# An antibody Fv against a Sphingomonas PqqD family protein

A phenylalanine on one of the target's strands lay where the antibody's heavy chain (HC) and light chain (LC) met, and both touched it. To one side was a loop bearing glutamate and threonine, and to the other a hydrophobic patch involving the helices. The target was a PqqD family protein from an unclassified Sphingomonas, possibly a single domain of it.

Target sequence: METRQVIFRKNIGQFLETEIDGEAVLMKVETGRFNALKETGMAIWQAIDGHRDPAAIAASLAERYDIAPDICAADIDAFLRELEQAGFVVAA

Starting Fv: VH: QVQLQESGPGLVKPSQTLSLTCTVSGYSITDFSYWNWIRQHPGKGLEWIGYINFRGRTRYNPSLKSRVTISRDTSKNQFSLKLSSVTAADTAVYYCARKRQALDYWGQGTLVTVSS VL: DVVMTQSPLSLPVTLGQPASISCRSSQSDLSFGFSIIVEWFQQRPGQSPRLLIYGTSNRASGVPDRFSGSGSGTDFTLKISRVEAEDVGVYYCYQQTDDTATFGQGTKLEIK

Structure prediction before any mutation:
């Protein structure tokens, strides 16, 4: 099975990013659906800069935290694909 | 203050098209919002029908999709529901509602009875 | 696709006592990075639904602080700390997905 390492960028203009009760929320403009980010999702979302593949995001997160997060490249790739399907990111 | 009010015939014959209009005051339907239709069968719970959003895009409940059309008239600040080929199973109170973060404003509801 | 299942469907409560209503989403593909969020509505006899809670835990404007919402994963709860006579009605949870929006079956709260 081939694993494709895709670099994603945020799909600016197709979503709103806001905060409810201190938690970040992405709203899909097409549907008005609010998507609340877990701590793990926020960490990944903040690491998306248009230049990092899943392995680079994992490395960035491991470097930033005193306690190694239980976030592997496979989890990151799965979430990035979910973000792509929802329209929040696109291939760079 | 935002207000929504449903209007339309209260009695529709089987096989005909149910047609309702929601008149919105205090907020433009072309400003950021999602304009919903929701119904409630007698003695039952709430069922989402669909919406038209501030850009005119629609989304429908898959179980009703083949029979539903939601449209708008921006000059009258109204949006409308058409449900084709009705049967007695479509008898319900029909609500219009606005969604921004949540379904925060609802109309009073209008009963539509489908009967011969 | 998504079904919101409420429990109980009928809730007789003594005036002044707490009440708790559960709602479970059937959504099976839990996101690594997103939480499911729900809204709660109150429908008093003869009235339109009224928004109580949005974003799982935030009270809407004008809602008394005896109402609170919580939950995570697929399990959500509406609590009333002390039931008052005006709280009689049917309560609904609600989830929007990309394709549809779904209400729970409703929980009828009555004073016994």
């Amino acid at each position: 099975m081939e694993t494709r390492q895709v670099i994603f960028r945020k799909n600016i203009g197709q979503f709103l990013e806001t905060e409810i009760d201190g938690e970040a929320v992405l709203m899909k403009v097409e549907t008005g659906r609010f998507n609340a980010l877990k701590e793990t999702g926020m960490a990944i979302w903040q690491a998306i800069d248009g230049h990092r593949d899943p392995a680079a995001i994992a490395a960035s997160l491991a470097e930033r935290y005193d306690i190694a997060p239980d976030i592997c490249a496979a989890d990151i790739d799965a979430f990035l694909r979910e973000l792509e399907q929802a329209g929040f990111v696109v291939a760079a | 203050q935002v207000q929504l009010q449903e209007s339309g015939p209260g009695l529709v014959k089987p096989s005909q098209t149910l047609s309702l209009t929601c008149t919105v005051s205090g907020y433009s339907i072309t400003d950021f919002s999602y304009w919903n239709w929701i119904r409630q069968h007698p003695g039952k719970g709430l069922e989402w029908i669909g919406y038209i959003n501030f850009r005119g895009r629609t989304r429908y409940n898959p179980s009703l999709k083949s029979r539903v059309t939601i449209s708008r008239d921006t000059s009258k600040n109204q949006f409308s529901l058409k449900l084709s080929s009705v049967t007695a199973a479509d008898t319900a109170v029909y609500y219009c509602a606005r969604k921004r973060q949540a379904l925060d404003y609802w109309g009073q509801g209008t009963l539509v009875t489908v009967s011969s | 696709d998504v079904v919101m299942t409420q429990s109980p469907l009928s809730l007789p409560v003594t005036l002044g006592q707490p009440a708790s209503i559960s709602c479970r989403s059937s959504q099976s593909d839990l996101s690594f990075g997103f939480s499911i969020i729900v809204e709660w509505f109150q429908q008093r006899p003869g009235q339109s639904p009224r928004l109580l809670i949005y974003g799982t835990s935030n009270r809407a404007s004008g809602v008394p602080d005896r109402f609170s919402g919580s939950g995570s994963g697929t399990d959500f709860t509406l609590k009333i700390s002390r039931v008052e006579a005006e709280d009689v009605g049917v309560y609904y949870c609600y989830q929007q997905t990309d394709d549809t929006a779904t209400f729970g079956q409703g929980t009828k709260l009555e004073i016994k």

All structures and binding effects described here were computed, and only experiments could confirm them. Residues are numbered sequentially along each chain, without an antibody numbering scheme. Each variant was made from, and compared with, the best design so far, called the template.

## 1. Arginine in place of LC Phe32

LC Phe32, in CDR-L1, lay against target Thr40, Ile44, Ile71 and Asp75, and its backbone hydrogen-bonded to Thr40. Arginine was predicted to destabilize the complex. No reliable pose emerged, but a long, charged side chain may have suited the isoleucines poorly.

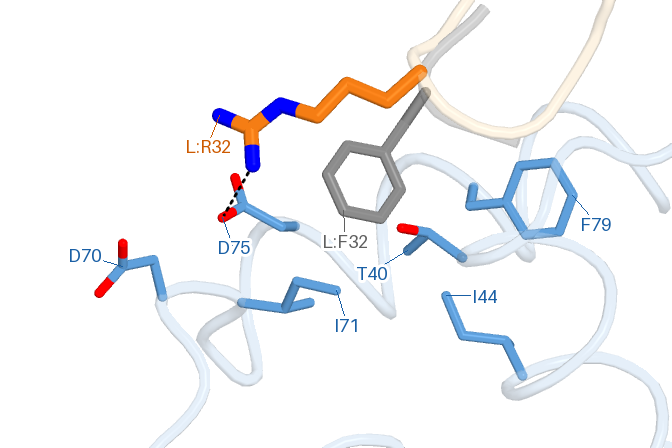
Arginine (new, orange) replaces LC Phe32 (old, gray) near Thr40, Ile44, Ile71 and Asp75 of the target (blue). The close-ups each come from a single predicted structure, whose polar contacts are dashed; the text follows the consensus of the predictions, so the two can differ.

## 2. Valine in place of LC Gly33

LC Gly33 made a main-chain hydrogen bond with the backbone of target Lys38. With valine there, the variant ranked about level with the template, which was retained. Valine kept the bond and reached target Phe79, Glu82 and Leu83, while LC Phe32 lost its hold on Thr40 and Ile44. The gains and losses apparently cancelled.

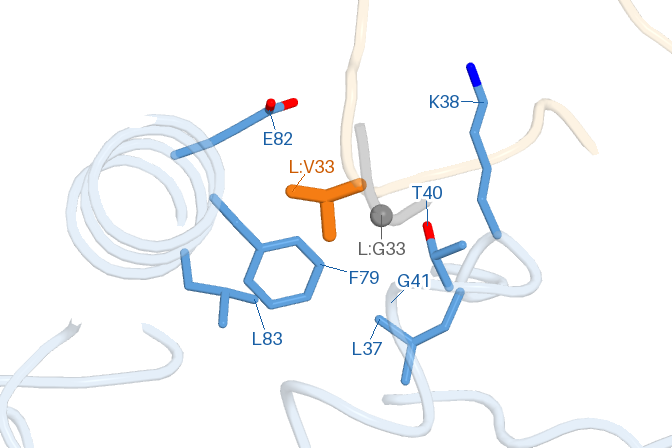
Valine replaces LC Gly33 near target Lys38, Phe79, Glu82 and Leu83.

## 3. Arginine in place of LC Gln95

LC Gln95, in CDR-L3, had no lasting contact with the target. Arginine brought a predicted loss and left the binding mode uncertain. The contacts do not explain this, although added positive charge near target Arg33 is one possibility.

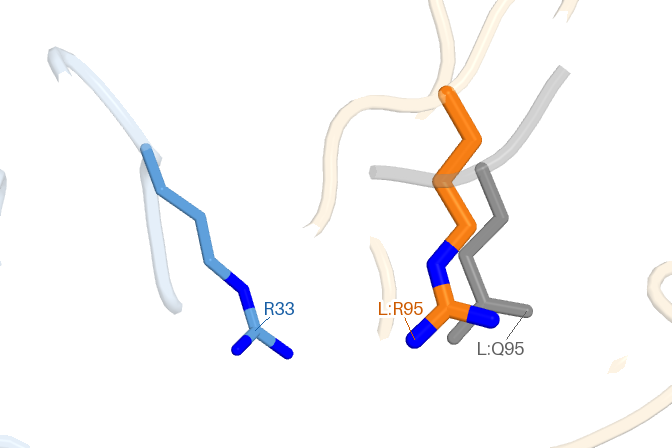
Arginine replaces LC Gln95 near target Arg33.

## 4. Serine in place of HC Tyr34

HC Tyr34, in CDR-H1, rested on target Thr31 and Gly32 and hydrogen-bonded to the backbone of Val29 and Gly32. Predicted affinity fell with serine, and the complex could not be modelled with confidence. Serine retains a hydroxyl, but probably could neither carry it far enough nor replace the ring's packing.

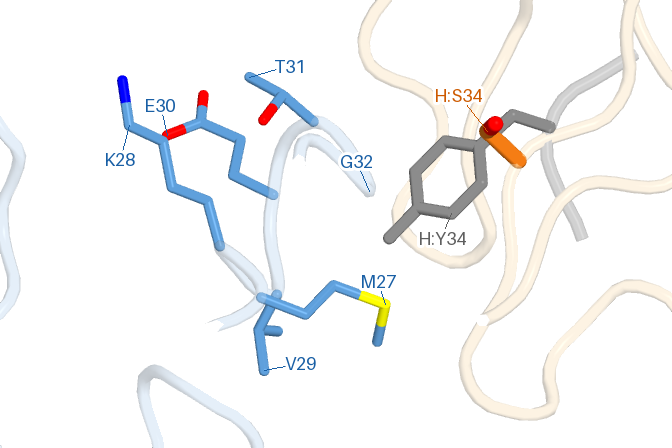
Serine replaces HC Tyr34 beside target Val29, Thr31 and Gly32.

## 5. Phenylalanine in place of HC Gln101

HC Gln101, in CDR-H3, leaned on target Phe34. Phenylalanine left predicted affinity essentially unchanged and was not carried forward. The ring touched target Met27 as well as Phe34, so this spot seemed to accept more hydrophobic surface without rewarding it.

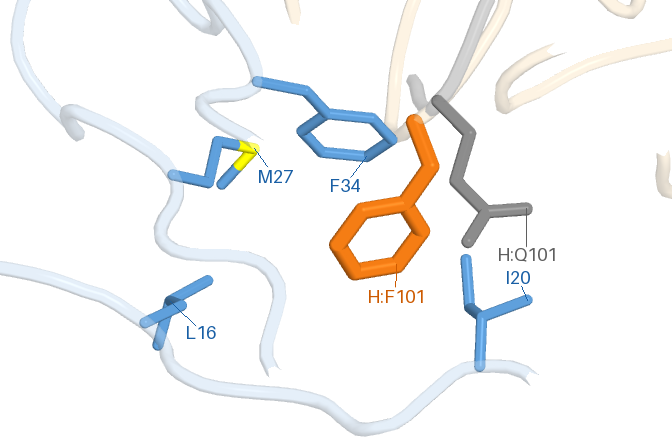
Phenylalanine replaces HC Gln101 near target Met27 and Phe34.

## 6. Methionine in place of HC Lys99

HC Lys99, also in CDR-H3, only grazed target Gly32. The methionine variant ranked lower and had no dependable pose. Methionine is nearly as long as lysine but uncharged, suggesting that a positive or hydrogen-bonding tip mattered more than the faint contact implied.

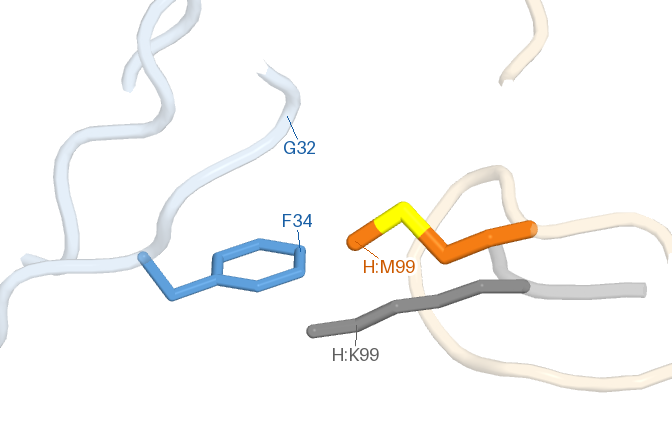
Methionine replaces HC Lys99 near target Gly32 and Phe34.

## 7. Arginine in place of HC Tyr34 and serine in place of HC Gln101

This variant altered both the tyrosine on the target's Val29–Gly32 stretch and the glutamine on target Phe34. Together the changes were predicted to destabilize the complex, whose arrangement became unclear. Each removed a contacting side chain, and the loss cannot be assigned to either alone.

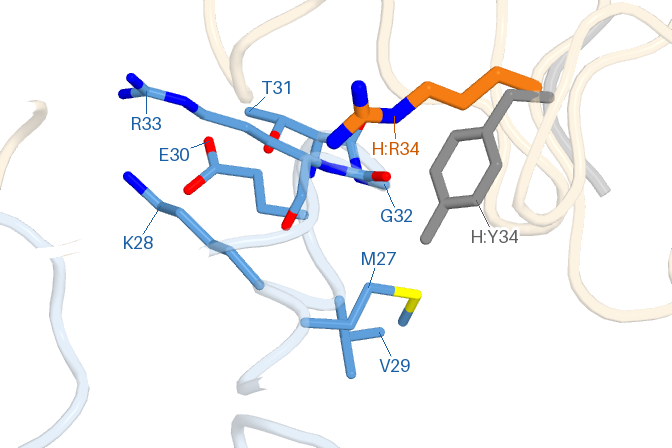
Arginine replaces HC Tyr34 near target Val29, Thr31 and Gly32, with the variant laid onto the template's pose.

## 8. Asparagine in place of HC Tyr34

Here only the tyrosine, with its bonds to the backbone of target Val29 and Gly32, was changed. The result was a predicted loss, with no trustworthy placement of the antibody. Like serine, asparagine can hydrogen-bond but is short, so the target loop seemed to need a ring and a polar tip together.

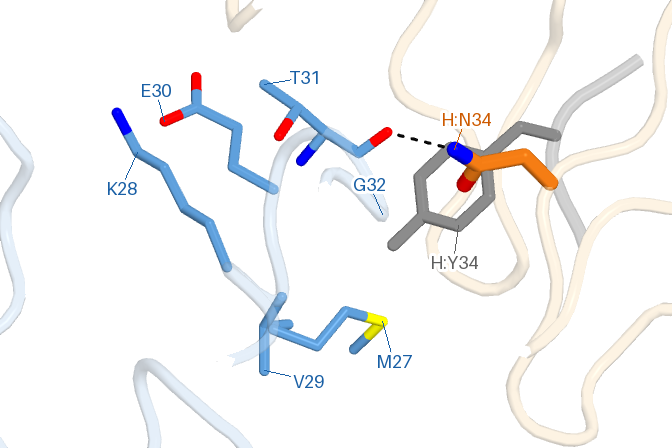
Asparagine replaces HC Tyr34 beside target Val29, Thr31 and Gly32.

## 9. Threonine in place of LC Phe34

LC Phe34 sat in a largely hydrophobic pocket formed by target Leu26, Asn35, Leu37, Phe79, Glu82, Leu83 and Phe88. Threonine ranked below the template, and its pose was unresolved. A short, partly polar side chain would probably leave much of this pocket empty.

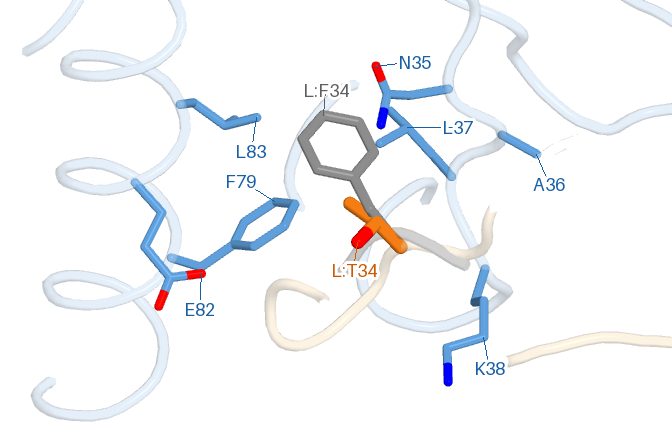
Threonine replaces LC Phe34 near target Leu37, Phe79 and Leu83.

## 10. Lysine in place of HC Arg55 and glycine in place of LC Ser31

HC Arg55, in CDR-H2, just brushed target Val29. LC Ser31 hydrogen-bonded to target Glu82 through its side chain and to Lys38 through its backbone. Predicted affinity fell for the pair, and no convincing pose was found. Losing the serine hydroxyl and loosening CDR-L1 is a plausible cause, but neither change was tested separately.

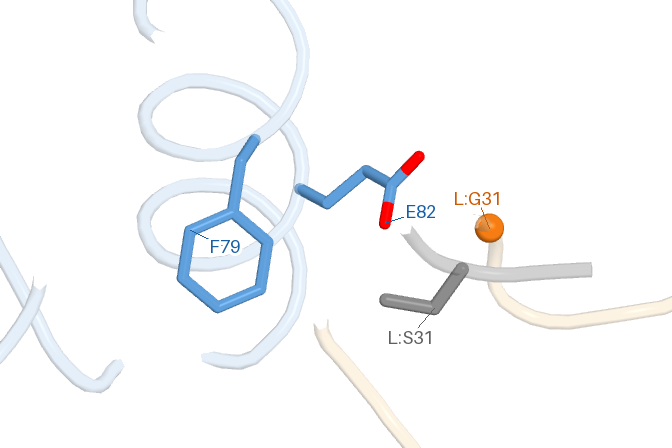
Glycine replaces LC Ser31 near target Phe79 and Glu82.

## 11. Proline in place of LC Phe32

The phenylalanine still covered target Thr40, Ile44, Ile71 and Asp75, with a backbone bond to Thr40. Proline was predicted to stabilize the complex, and this variant became the template.

Proline itself made only a glancing contact with target Lys38, but its neighbors rearranged. The backbone of LC Ser31 exchanged Lys38 for Glu82, LC Phe34 reached Ala86, and the backbone of LC Ser35 bonded to Asn35. HC Phe54 and HC Arg59 lost their packing on target Val29 and Thr31, respectively. Proline restricts the backbone as arginine cannot, so it may have helped by holding CDR-L1 in a favorable shape.

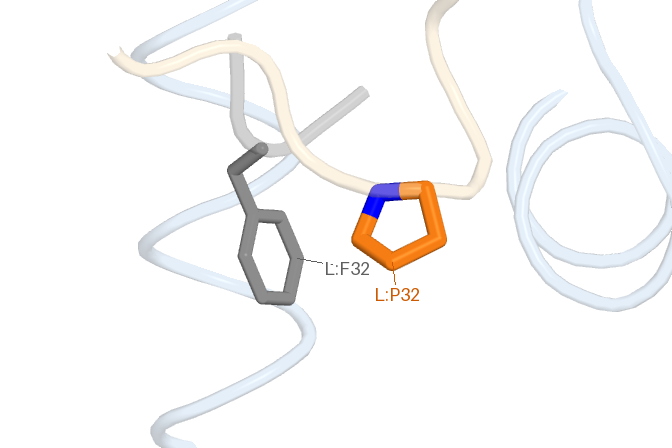
Proline replaces LC Phe32, with the old binder laid onto the new pose and no target residue close enough to be drawn.

## 12. Aspartate in place of LC Ser31

LC Ser31 now bonded to target Glu82 through both backbone and side chain. Aspartate caused a large predicted loss, and the binding mode was no longer well defined. A carboxylate in place of the hydroxyl would be expected to remove a hydrogen-bond donor and repel the glutamate.

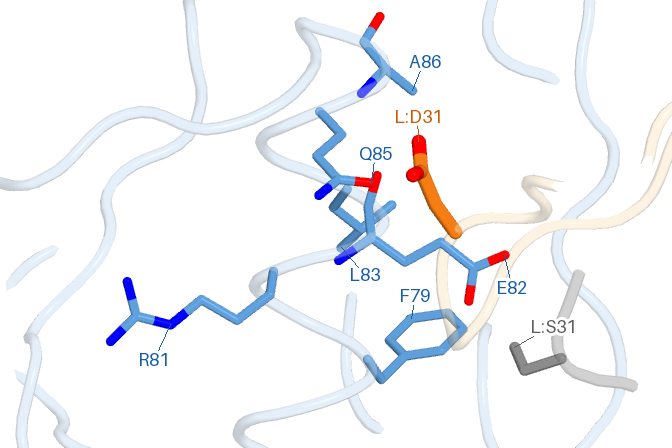
Aspartate replaces LC Ser31 near target Arg81, Glu82 and Gln85, with the variant laid onto the template's pose.

## 13. Leucine in place of LC Gly33

The glycine, now following proline, retained its bond to the backbone of target Lys38. Leucine ranked lower and gave no credible pose. Valine had been tolerated in the earlier loop, so the cause is unclear; leucine's branched end may have fitted this altered setting poorly.

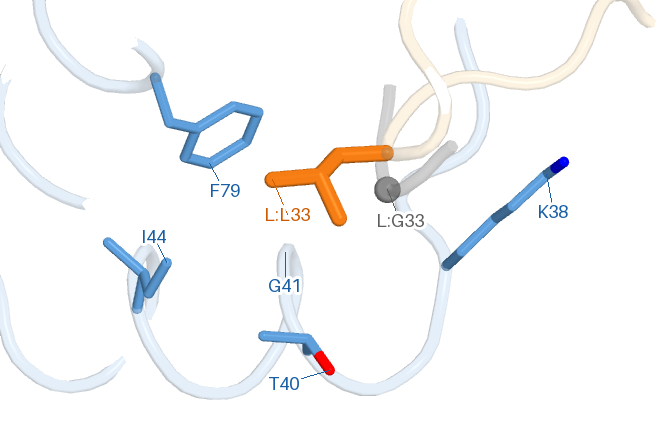
Leucine replaces LC Gly33 near target Lys38, Ile44 and Phe79.

## 14. Arginine in place of HC Lys99 and lysine in place of LC Gly33

In this template HC Lys99 lay against target Phe34, while LC Gly33 offered only its backbone bond to target Lys38. Predicted affinity rose sharply, and both changes were carried forward.

HC Arg99 kept the positive charge and the Phe34 contact. LC Lys33 preserved the backbone bond and stretched across target Gly41, Ile44 and Phe79, regaining some of the surface that LC Phe32 had once covered. Its flexible, unbranched chain may have fitted where leucine did not, although the credit cannot be divided between the changes.

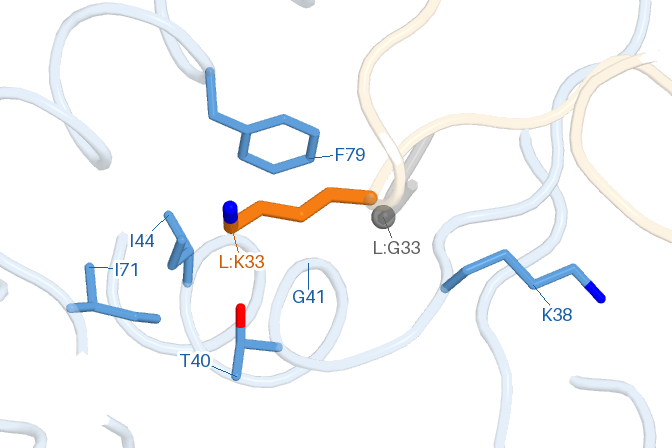
Lysine replaces LC Gly33 near target Lys38, Gly41, Ile44 and Phe79.

## 15. Tyrosine in place of LC Ser31 and asparagine in place of LC Ile36

LC Ser31 held target Glu82, whereas LC Ile36 lightly touched target Phe34 and Asn35. The variant ranked far lower, with its pose in doubt. Tyrosine may have been too bulky to reproduce serine's close bonds, or asparagine may have disturbed the loop; the effects were not separated.

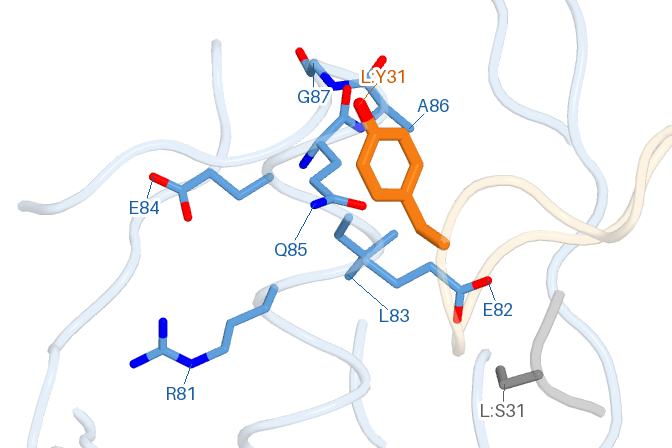
Tyrosine replaces LC Ser31 near target Glu82, Gln85 and Ala86, with the variant laid onto the template's pose.

## 16. Methionine in place of LC Phe34

The ring occupied the pocket lined by target Asn35, Leu37, Phe79, Glu82, Leu83, Ala86 and Phe88. Methionine gave a predicted gain and entered the template.

It gave up Ala86 and Phe88 but kept the rest. Elsewhere, HC Tyr34 reached target Met27, and HC Arg99 bonded to the backbone of target Gly32. Longer and less polar than threonine, and more pliable than phenylalanine, methionine perhaps filled the pocket while letting the heavy chain settle.

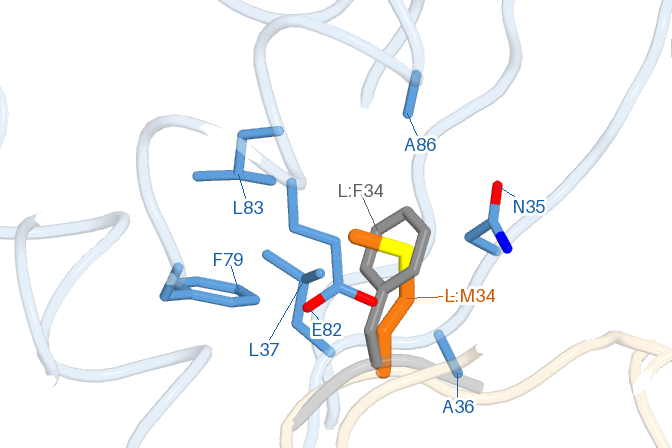
Methionine replaces LC Phe34 among target Leu37, Phe79, Glu82 and Leu83.

## 17. Asparagine in place of LC Asp98

LC Asp98, in CDR-L3, formed salt bridges with target Lys28 and Arg33, hydrogen-bonded to Thr31, and packed against Thr31 and Arg33. Asparagine was predicted to destabilize the complex severely.

It made only a hydrogen bond to Arg33. New contacts from HC Tyr51 to the target's Glu30 backbone and from LC Gln96 to Arg33 did not compensate. Since asparagine and aspartate are nearly the same shape, the missing charge was the likely cause.

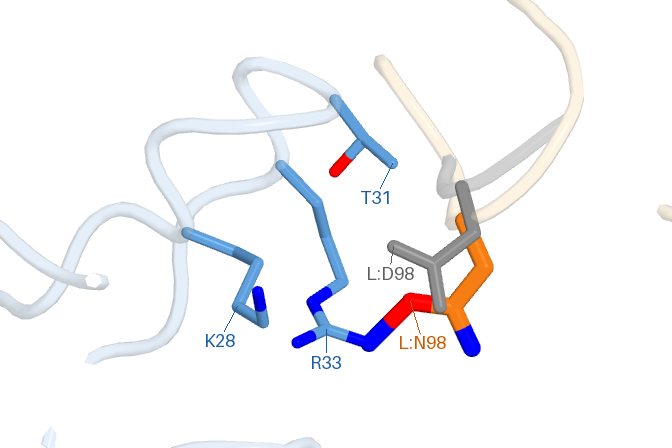
Asparagine replaces LC Asp98 near target Lys28, Thr31 and Arg33.

## 18. Histidine in place of LC Ser35

LC Ser35 used its backbone to bond with target Asn35 and the main chain of Ala36. With histidine, predicted affinity fell steeply.

Those bonds survived, and the ring added packing on target Ala36 and Lys38. However, the backbone bonds from LC Ser31 to Glu82 and from LC Lys33 to Lys38 disappeared, and LC Met34 traded Phe79 for Phe88. The extra bulk seemed to have pushed CDR-L1 out of position.

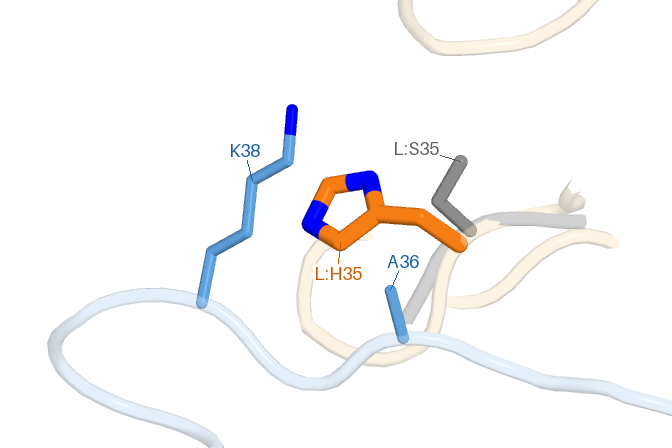
Histidine replaces LC Ser35 beside target Ala36 and Lys38.

## The resulting design

The best design overall was variant 16, combining HC Arg99 with LC Pro32, Lys33 and Met34. It ranked far above the starting Fv, and its interface was predicted with confidence.

Final Fv: VH: QVQLQESGPGLVKPSQTLSLTCTVSGYSITDFSYWNWIRQHPGKGLEWIGYINFRGRTRYNPSLKSRVTISRDTSKNQFSLKLSSVTAADTAVYYCARRRQALDYWGQGTLVTVSS VL: DVVMTQSPLSLPVTLGQPASISCRSSQSDLSPKMSIIVEWFQQRPGQSPRLLIYGTSNRASGVPDRFSGSGSGTDFTLKISRVEAEDVGVYYCYQQTDDTATFGQGTKLEIK

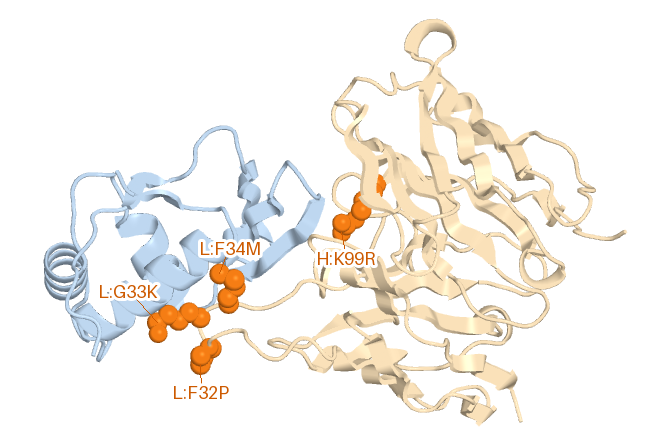
The whole final complex, with the target pale blue, the binder pale orange and the side chains that differ from the start as orange spheres.

## What the target wants from a binder

On the helical side, the predictions favored a CDR-L1 that bonded to the backbone of target Ala36 and Lys38 and placed a long, flexible hydrophobic side chain, LC Met34, among target Leu37, Phe79 and Leu83. They also favored proline at LC position 32 and small serines at LC positions 31 and 35, the former donating hydrogen bonds to target Glu82. LC Lys33, lying over target Ile44 and Phe79, was favored together with HC Arg99 on target Phe34.

Around the target's Lys28–Arg33 stretch, the predictions favored negative charge at LC position 98 and a tyrosine at HC position 34. HC Arg59 paired with target Glu30 in the final model, though it was never varied.

The changes to avoid, by these predictions, were neutralizing LC Asp98 or the positive charge at HC position 99, shortening HC Tyr34 or the pocket residue at LC position 34, and placing an acid opposite target Glu82. Arginine at LC position 32 or 95, leucine at LC position 33 and bulk at LC position 35 were also disfavored. Extra contacts brought no predicted benefit when they cost CDR-L1 its backbone bonds.